The binder covers a mostly helical surface of acyl carrier protein, where exposed leucine, isoleucine and valine side chains lie among serines, several acidic residues and an arginine. The binder is a nanobody (VHH), and both chains are numbered sequentially, without an antibody numbering scheme.

Target sequence: MSGNLAVELAPELRNRIREIIADVLEVGPEEIREEHSFAEDFEADSLLVIEMFSRFERQLHIEIPQEELVDLDSLGTAYALIARHVTEPTGV

Starting nanobody: QLQLVESGGGLVQAGGSMRLSCAASGSVTGYVDGWHRQAPGKQRELVAAINDRNTFYDDSVKGRFTISRDNTKNTVYLQMNSLKVEDTAVYYCARYALYSSGLTYWGQGTQVTVSS

The two are predicted to dock like this:
Amino acid sequence: MSGNLAVELAPELRNRIREIIADVLEVGPEEIREEHSFAEDFEADSLLVIEMFSRFERQLHIEIPQEELVDLDSLGTAYALIARHVTEPTGV
Amino acid sequence: QLQLVESGGGLVQAGGSMRLSCAASGSVTGYVDGWHRQAPGKQRELVAAINDRNTFYDDSVKGRFTISRDNTKNTVYLQMNSLKVEDTAVYYCARYALYSSGLTYWGQGTQVTVSS
């Protein structure tokens, strides 16, 4: 498997991630852009970030190292984080 | 060296109450404390969490469970009322050092069994 660092997530998985985040933030999925900061644009506190993390692990059946939790601050960083930890990424 | 020790679990009848305790060995502020549970053959799930200002509850326990913490004892509590058979699980406390070490610390768990 040669290295292309830009791993593309399947559209279904990207939609699932967006839906989880939207549900935690209590907004519509269309209201979230990849560059939106959870804290700045949605006033999320540390509890909502931990809830997102827990639901990603539970609903996507993955384990994410806890040291990477600090990187979870936007939809874009959520995509990148989950792409590193899916068991069988779709594109390489 | 941070350690978390759960206590208070056991057997209880449906409709009953139980309080879990989680004593931490260090005194810190700015952490999130939480309770998770795992039933046999199921994935671990977040039940409740607390930070300095706010609490969170899973919908399945909202109105029945209350999380609290006592900073003078460095202890987090989960008061569980109106218990149901589906609340049967091993309950784990967790402390998230989200904006310091980035580590999550877990207790060893305490069994809660709700009989009908």

At the start, binder V32 in CDR1 rests against target L47 and I50, and framework L46 meets target S54. In CDR2, N51 and N54 hydrogen-bond to target D45, N51 also touches target L47, and F56 lies against target E51. In CDR3, Y96 covers target I50 and L69, L98 meets target S46 and L69, and T104 contacts target Q66.

All structures and effects here are computed, with each verdict coming from a predicted interface and none from an experiment. Each trial makes changes to the nanobody and is compared with the parent, the best design up to that point.

Trial 1 makes I50->F and F56->H in CDR2, and predicted affinity is about unchanged. F50 only grazes target L47, as the isoleucine does. H56 keeps the contact with target E51, adds a hydrogen bond to it and reaches target L47, but these additions bring no net advantage. The parent stays.

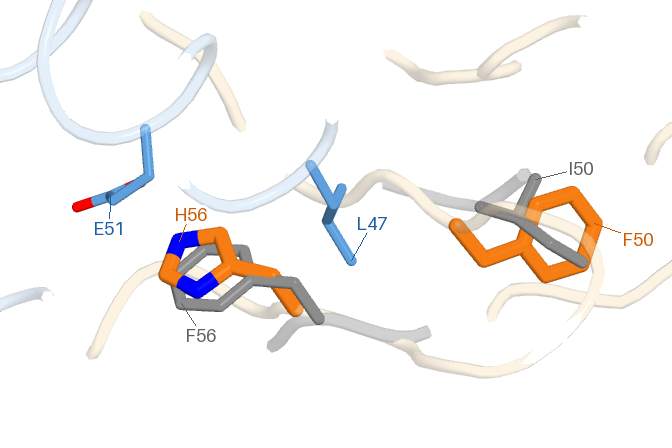
Binder I50->F and F56->H beside target L47 and E51, with old side chains in gray, new ones in orange and target residues in blue. These views use one predicted model apiece and draw its polar contacts as dashes; the discussion ignores those that don't recur across predictions.

Trial 2 pairs N51->H with N54->F, and the predicted effect is negative. Both asparagines hydrogen-bond to target D45 in the parent, whereas the variant cannot be placed reliably. Two rings may be a poor substitute for compact amides beside this carboxylate, especially as phenylalanine has no side-chain hydrogen-bond donor.

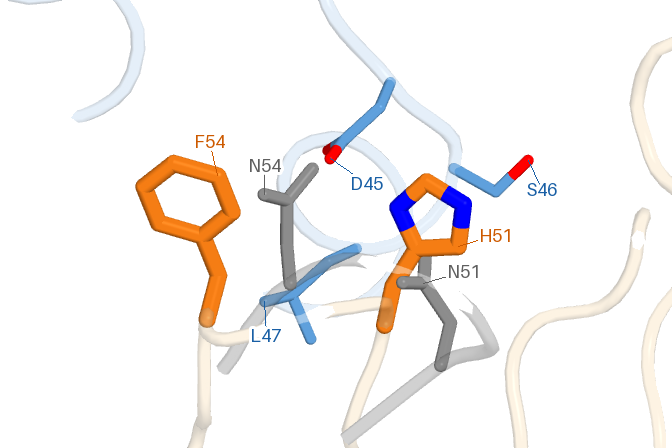
Binder N51->H and N54->F with target D45, S46 and L47.

In trial 3, F56->Y and L98->I leave expected affinity roughly level. Y56 lies on target E51 just as the phenylalanine does. I98 keeps target S46 and trades target L69 for I50, plausibly an even exchange of one hydrophobic partner for another. Neither change is kept.

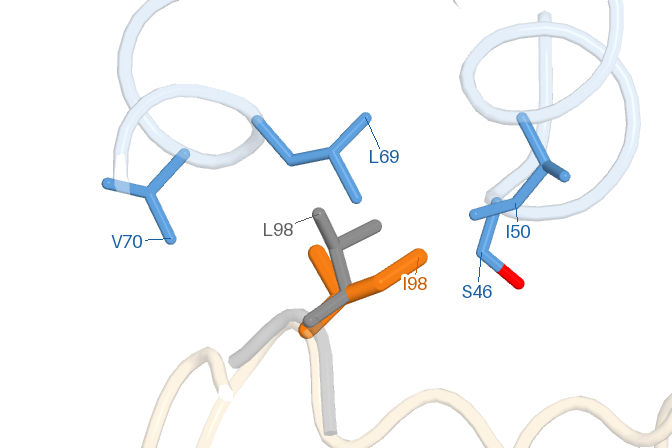
Binder L98->I among target S46, I50, L69 and V70.

Trial 4 alters CDR3 with L98->A, Y99->T and G102->Y, and the predicted effect is neutral. A98 gives up target S46 and L69, and T99 loses a faint touch on target S46. Meanwhile Y102 settles against target E67 and V70, where glycine only skims E67. The new ring may offset the lost packing, and the parent stands.

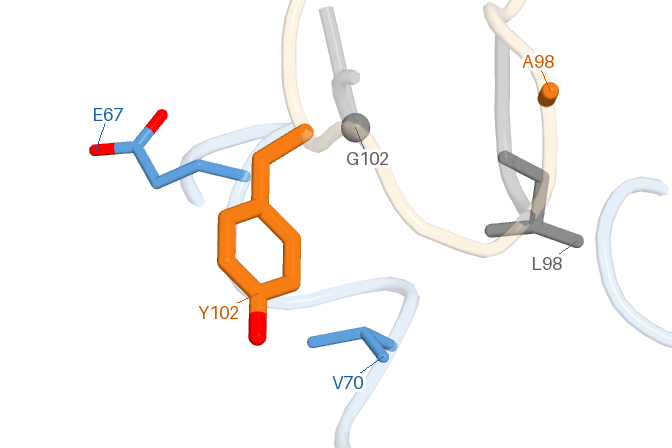
Binder L98->A and G102->Y near target E67 and V70, with the old binder superimposed on the new pose.

Trial 5 combines I50->R, D58->S and Y96->E, and is expected to reduce affinity. In the parent, binder I50 and D58 only brush target L47 and R58 respectively, while Y96 covers target I50 and L69. The variant's position is uncertain. Replacing a ring with a carboxylate over hydrophobic residues is a likely cost, although the other changes may contribute.

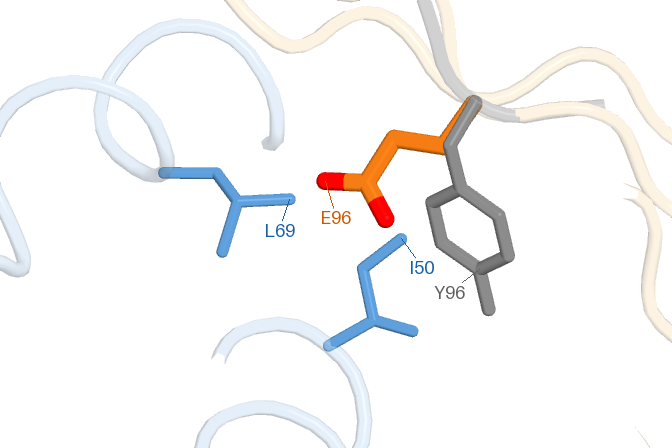
Binder Y96->E at target I50 and L69, with the variant superimposed on the parent's pose.

With N51->D and T104->L, the trial 6 variant is predicted to bind more weakly. It replaces the amide that hydrogen-bonds to target D45 with an acid, and the small polar residue at target Q66 with a larger hydrophobic one. No dependable arrangement emerges, so the contacts cannot show which matters.

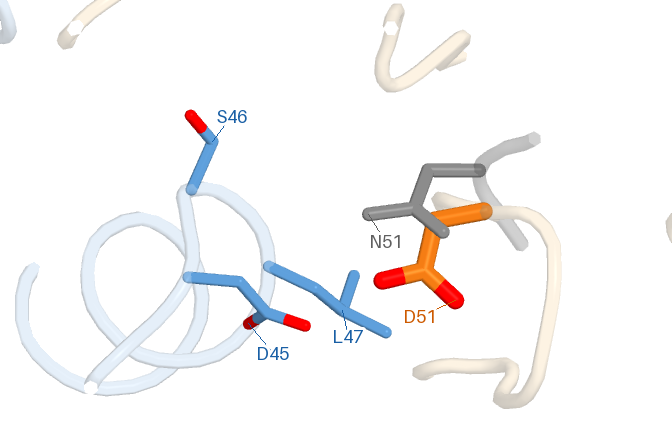
Binder N51->D beside target D45, S46 and L47.

Trial 7 introduces A49->F and N51->R, and predicted affinity decreases. The parent's A49 lightly touches target L47, and its N51 sits against target D45 and L47. Arginine could in principle pair with that aspartate, but the variant finds no convincing placement. There may be too little room here for such large side chains.

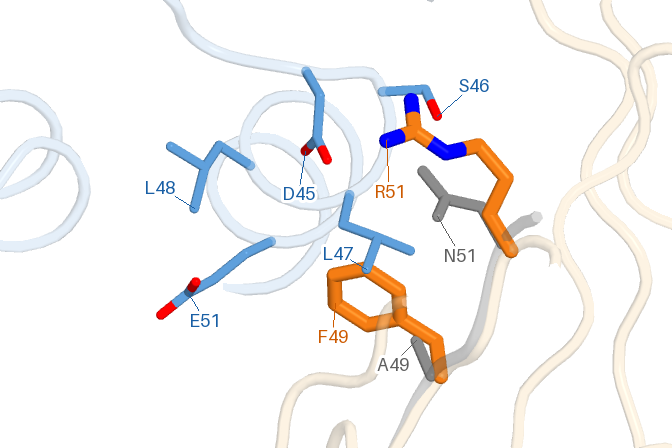
Binder A49->F and N51->R, overlaid on the parent's pose, with target D45, S46, L47, L48 and E51.

Trial 8, F56->Y with Y99->S, makes little difference to predicted binding. Y56 stays on target E51 and also reaches target L47, while position 99 swaps a marginal contact with target S46 for one with target V70. The starting design remains the parent.

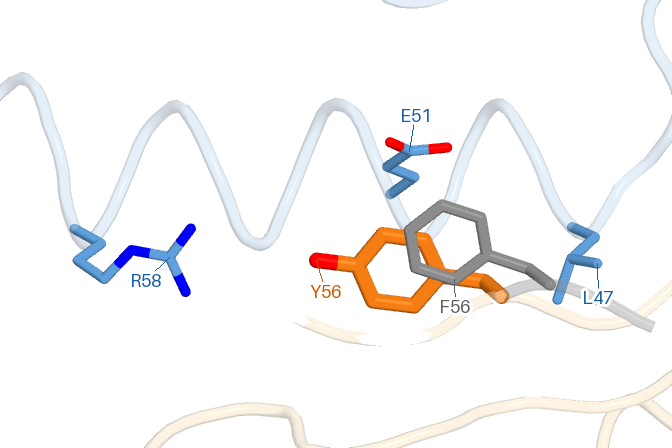
Binder F56->Y with target L47, E51 and R58.

Trial 9 joins N51->D to F56->Y, and the predicted effect is positive. D51 still rests on target L47 and Y56 on target E51. Elsewhere, binder E45 gains contact with target R58, and binder L98 with target V70. The local contacts do not explain the result, since a hydrogen bond to target D45 gives way to neighbouring like charges. D51 is evidently tolerated in this pairing, which casts suspicion on T104->L in trial 6. Both of the present changes carry forward.

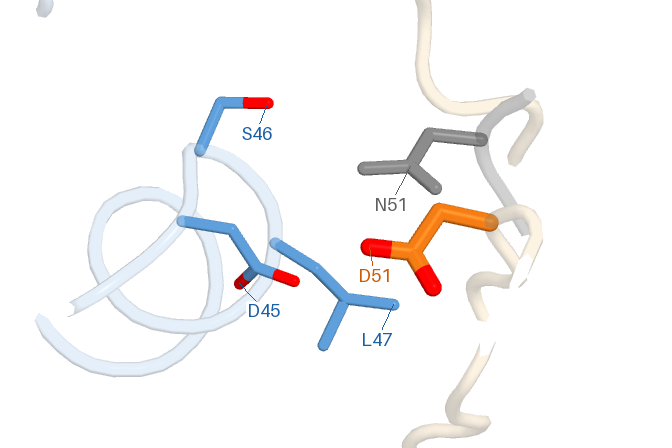
Binder N51->D and the nearby target residues D45, S46 and L47.

Trial 10 makes V32->M, D51->F and L98->F, and predicted affinity decreases sharply. In the parent, V32 nestles against target S46, L47 and I50, D51 meets target L47, and L98 contacts target S46, V49, L69 and V70. All the replacements are larger, so crowding is a reasonable inference, but the modelled complex is too uncertain to confirm it.

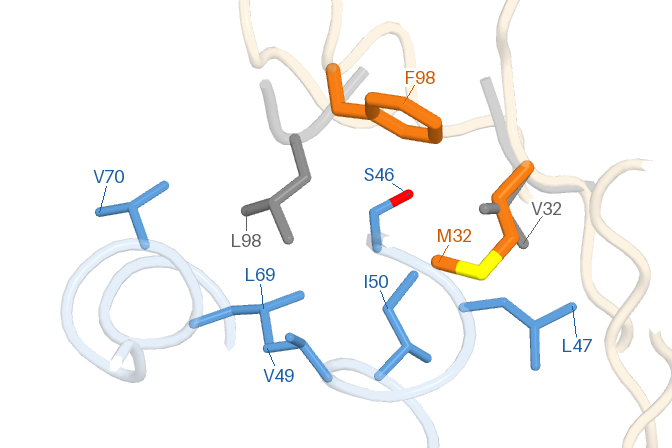
Binder V32->M and L98->F, overlaid on the parent's pose, with target S46, L47, V49, I50, L69 and V70.

Trial 11 brings together N54->R, Y56->F and Y99->E, and is expected to enhance affinity. Where the parent's N54 only skims target D45 and L47, R54 forms a salt bridge with D45 and lies along target L47 and L48. Arginine seems well suited to this spot, offering a charged tip to the acid and a long stem to the leucines. E99 hydrogen-bonds to target S46, which the tyrosine leans on, and F56 keeps target E51. Binder L98 shifts from target V49 and V70 toward I50. No change is tested alone, and all three enter the new parent.

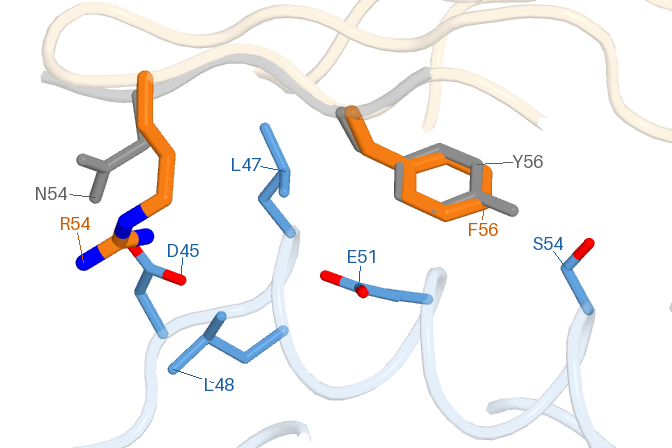
Binder N54->R and Y56->F with target D45, L47, L48, E51 and S54.

For trial 12, F56->L with T104->Y, the predicted effect is strongly negative. L56 touches target L47 as well as E51, and Y104 presses on target Q66 and L69, where threonine hardly reaches Q66. The added contacts do not account for the loss. Position 56 may prefer a ring, or position 104 a small residue.

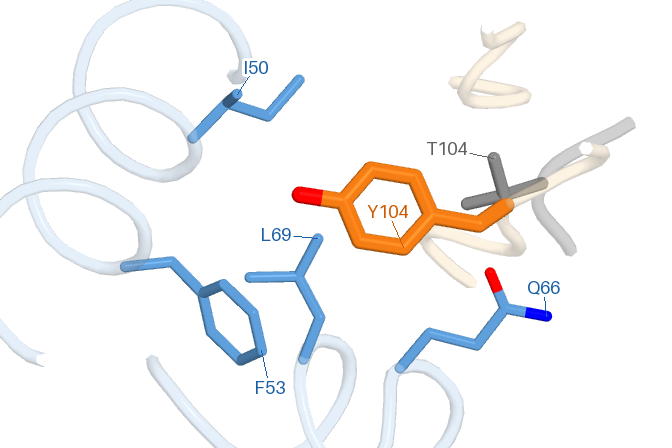
Binder T104->Y among target I50, F53, Q66 and L69.

In trial 13, D51->S and T104->S give a design predicted to bind more tightly. S51 keeps the contact with target L47 while removing a negative charge beside target D45, and binder R54 now lies against that aspartate as well as bridging to it. S104, like threonine, just grazes target Q66. Relief of repulsion is a plausible reason, though the two changes are not separated. This design becomes the parent.

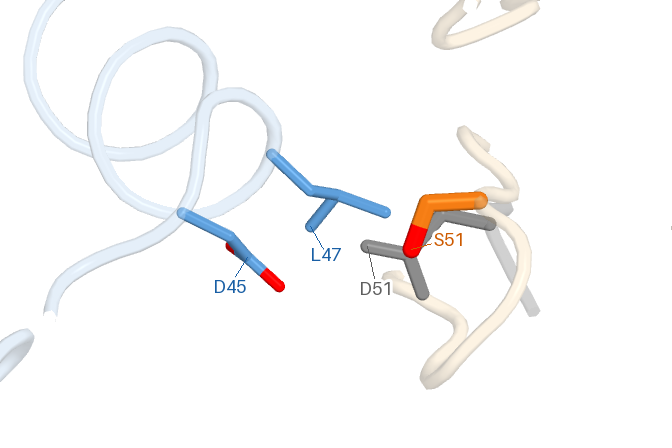
Binder D51->S next to target D45 and L47.

Trial 14 applies S51->F, Y96->W and E99->Y, which together are expected to reduce affinity greatly. The parent has S51 on target L47, Y96 on target I50 and L69, and E99 hydrogen-bonded to target S46. The variant has no trustworthy binding geometry, perhaps because the larger rings cannot all fit. As in trial 10, phenylalanine at 51 accompanies a steep loss.

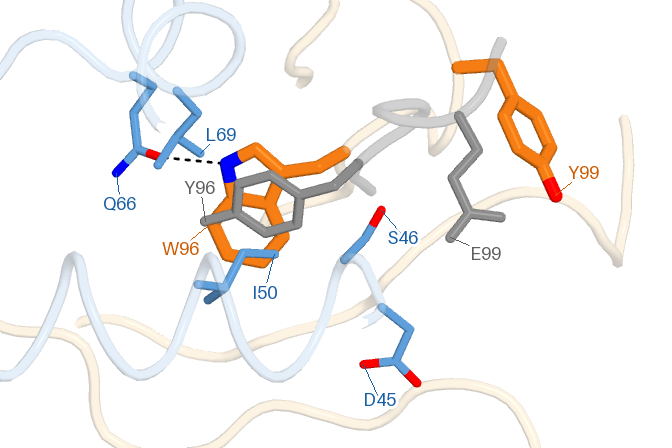
Binder Y96->W and E99->Y with target D45, S46, I50, Q66 and L69.

Trial 15 makes R54->K, T55->S and L98->I, and the variant is predicted to bind much more weakly. K54 retains target L47 but loses target L48 and the salt bridge to D45. S55 remains peripheral, I98 keeps target I50 and L69 but leaves S46, and binder A49 comes off target L47. Since L98->I is tolerated in trial 3, losing arginine is the likelier cause, suggesting that positive charge alone is insufficient.

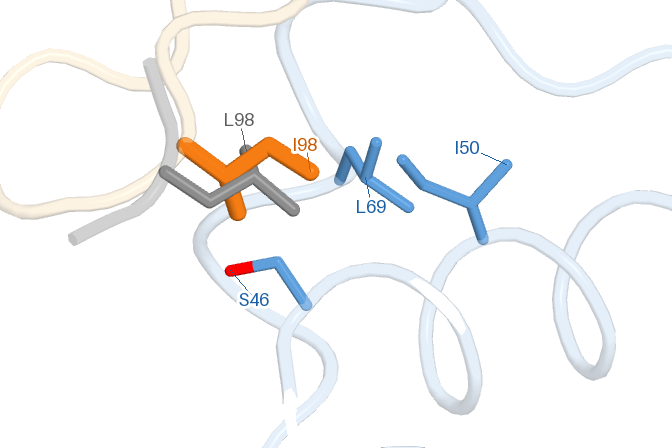
Binder L98->I beside target S46, I50 and L69.

Trial 16 tests V28->I and F56->Y, and predicted affinity holds about steady. Neither residue at CDR1 position 28 makes lasting contact with the target, and either ring at 56 lies on target E51. The tyrosine hydroxyl appears to add little, and the parent is retained.

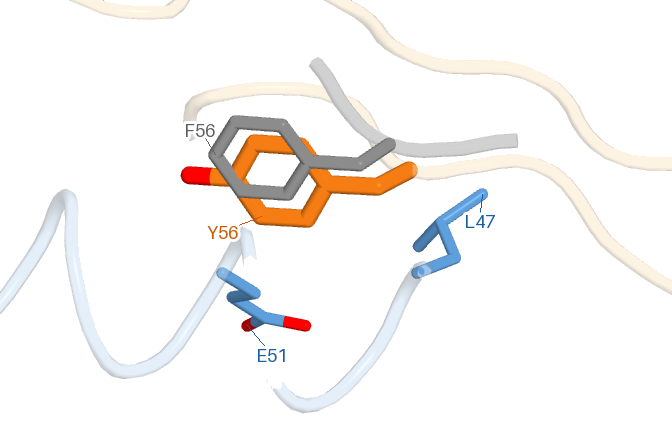
Binder F56->Y against target L47 and E51.

With E99->S and S104->T in trial 17, predicted affinity decreases. The shorter S99 loses the hydrogen bond to target S46 and scarcely reaches it. T104 makes firmer contact with target Q66, and binder Q43 picks up target E63, without making up the difference. The lost hydrogen bond may be responsible, although a preference for serine at 104 would fit both this trial and trial 13.

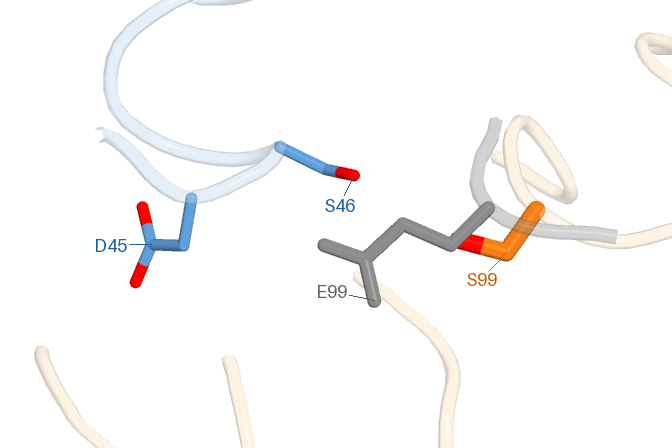
Binder E99->S near target D45 and S46.

Trial 18 pairs A49->F with G102->Y, and the predicted effect is negative by a wide margin. F49 meets target I50 where alanine meets L47, and Y102 rests on target V70, which glycine only brushes. Binder H36 gains a hydrogen bond to target Q66, and binder L46 reaches target I50. However, binder V32 leaves target I50, Q43 loses its hydrogen bond to the backbone of target I62, and R54 no longer lies against target D45. The added bulk seems to shift the whole interface. F49 is the stronger suspect, as it also appears in trial 7, while Y102 is tolerated in trial 4.

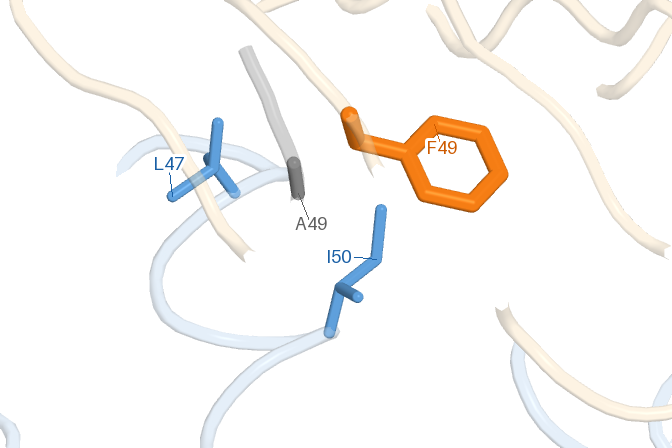
Binder A49->F with target L47 and I50.

Trial 19 combines V32->L, S51->G and R54->K, and predicted affinity decreases steeply. All three parent residues touch target L47, with V32 also on target S46 and I50, and R54 on target D45 and L48. The variant cannot be positioned with confidence. Disturbing so much of the packing around that leucine may explain the loss, but no single change can be blamed.

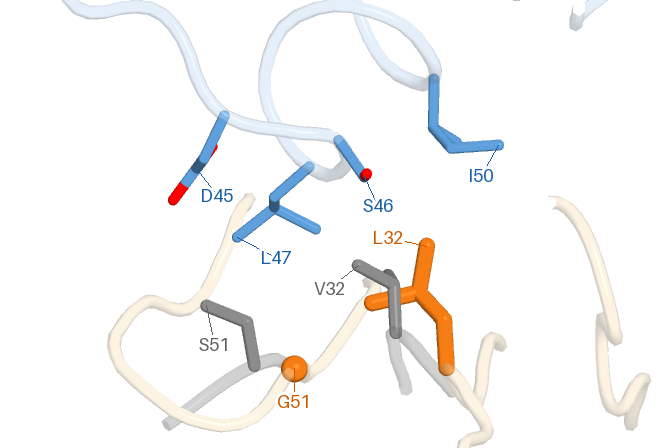
Binder V32->L and S51->G with target D45, S46, L47 and I50.

The best design overall comes from trial 13 and differs from the start by N51->S, N54->R, Y99->E and T104->S, with position 56 back at phenylalanine. It is predicted to bind far more tightly than the start, and its modelled interface is moderately confident.

Final nanobody: QLQLVESGGGLVQAGGSMRLSCAASGSVTGYVDGWHRQAPGKQRELVAAISDRRTFYDDSVKGRFTISRDNTKNTVYLQMNSLKVEDTAVYYCARYALESSGLSYWGQGTQVTVSS

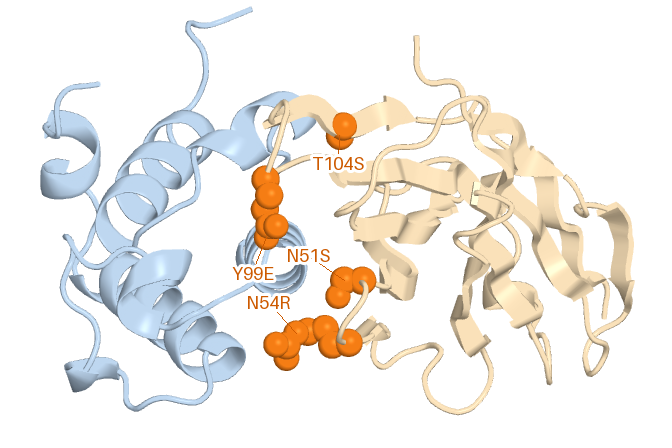
The whole final complex, with the target in pale blue, the binder in pale orange and side chains that differ from the start as orange spheres.

The predictions favor a binder that covers the hydrophobic target residues L47, I50 and L69 and supplies polar partners around them. Binder V32, Y96 and L98 provide the hydrophobic cover, with compact A49 and S51 against target L47. Arginine is favored at 54, where it reaches both target D45 and the nearby leucines, and glutamate at 99, where it can accept a hydrogen bond from target S46. Position 56 suits a ring over target E51, with phenylalanine, tyrosine and histidine all tolerated, and position 104 suits a small polar residue. Around this core, binder E45 and D58 form salt bridges with target R58, Q43 hydrogen-bonds to the backbone of target I62, and binder L46 and W106 rest on target S54 and Q66 respectively.

Because the changes come in groups, what to avoid at each position is an inference. The predictions disfavor designs with bulky side chains at binder positions 49, 51 or 104, a larger residue at 32, lysine in place of R54, leucine at 56, or glutamate or tryptophan in place of Y96. On this surface, they favor side chains that preserve the close fit around target L47 over larger ones that simply touch more of the target.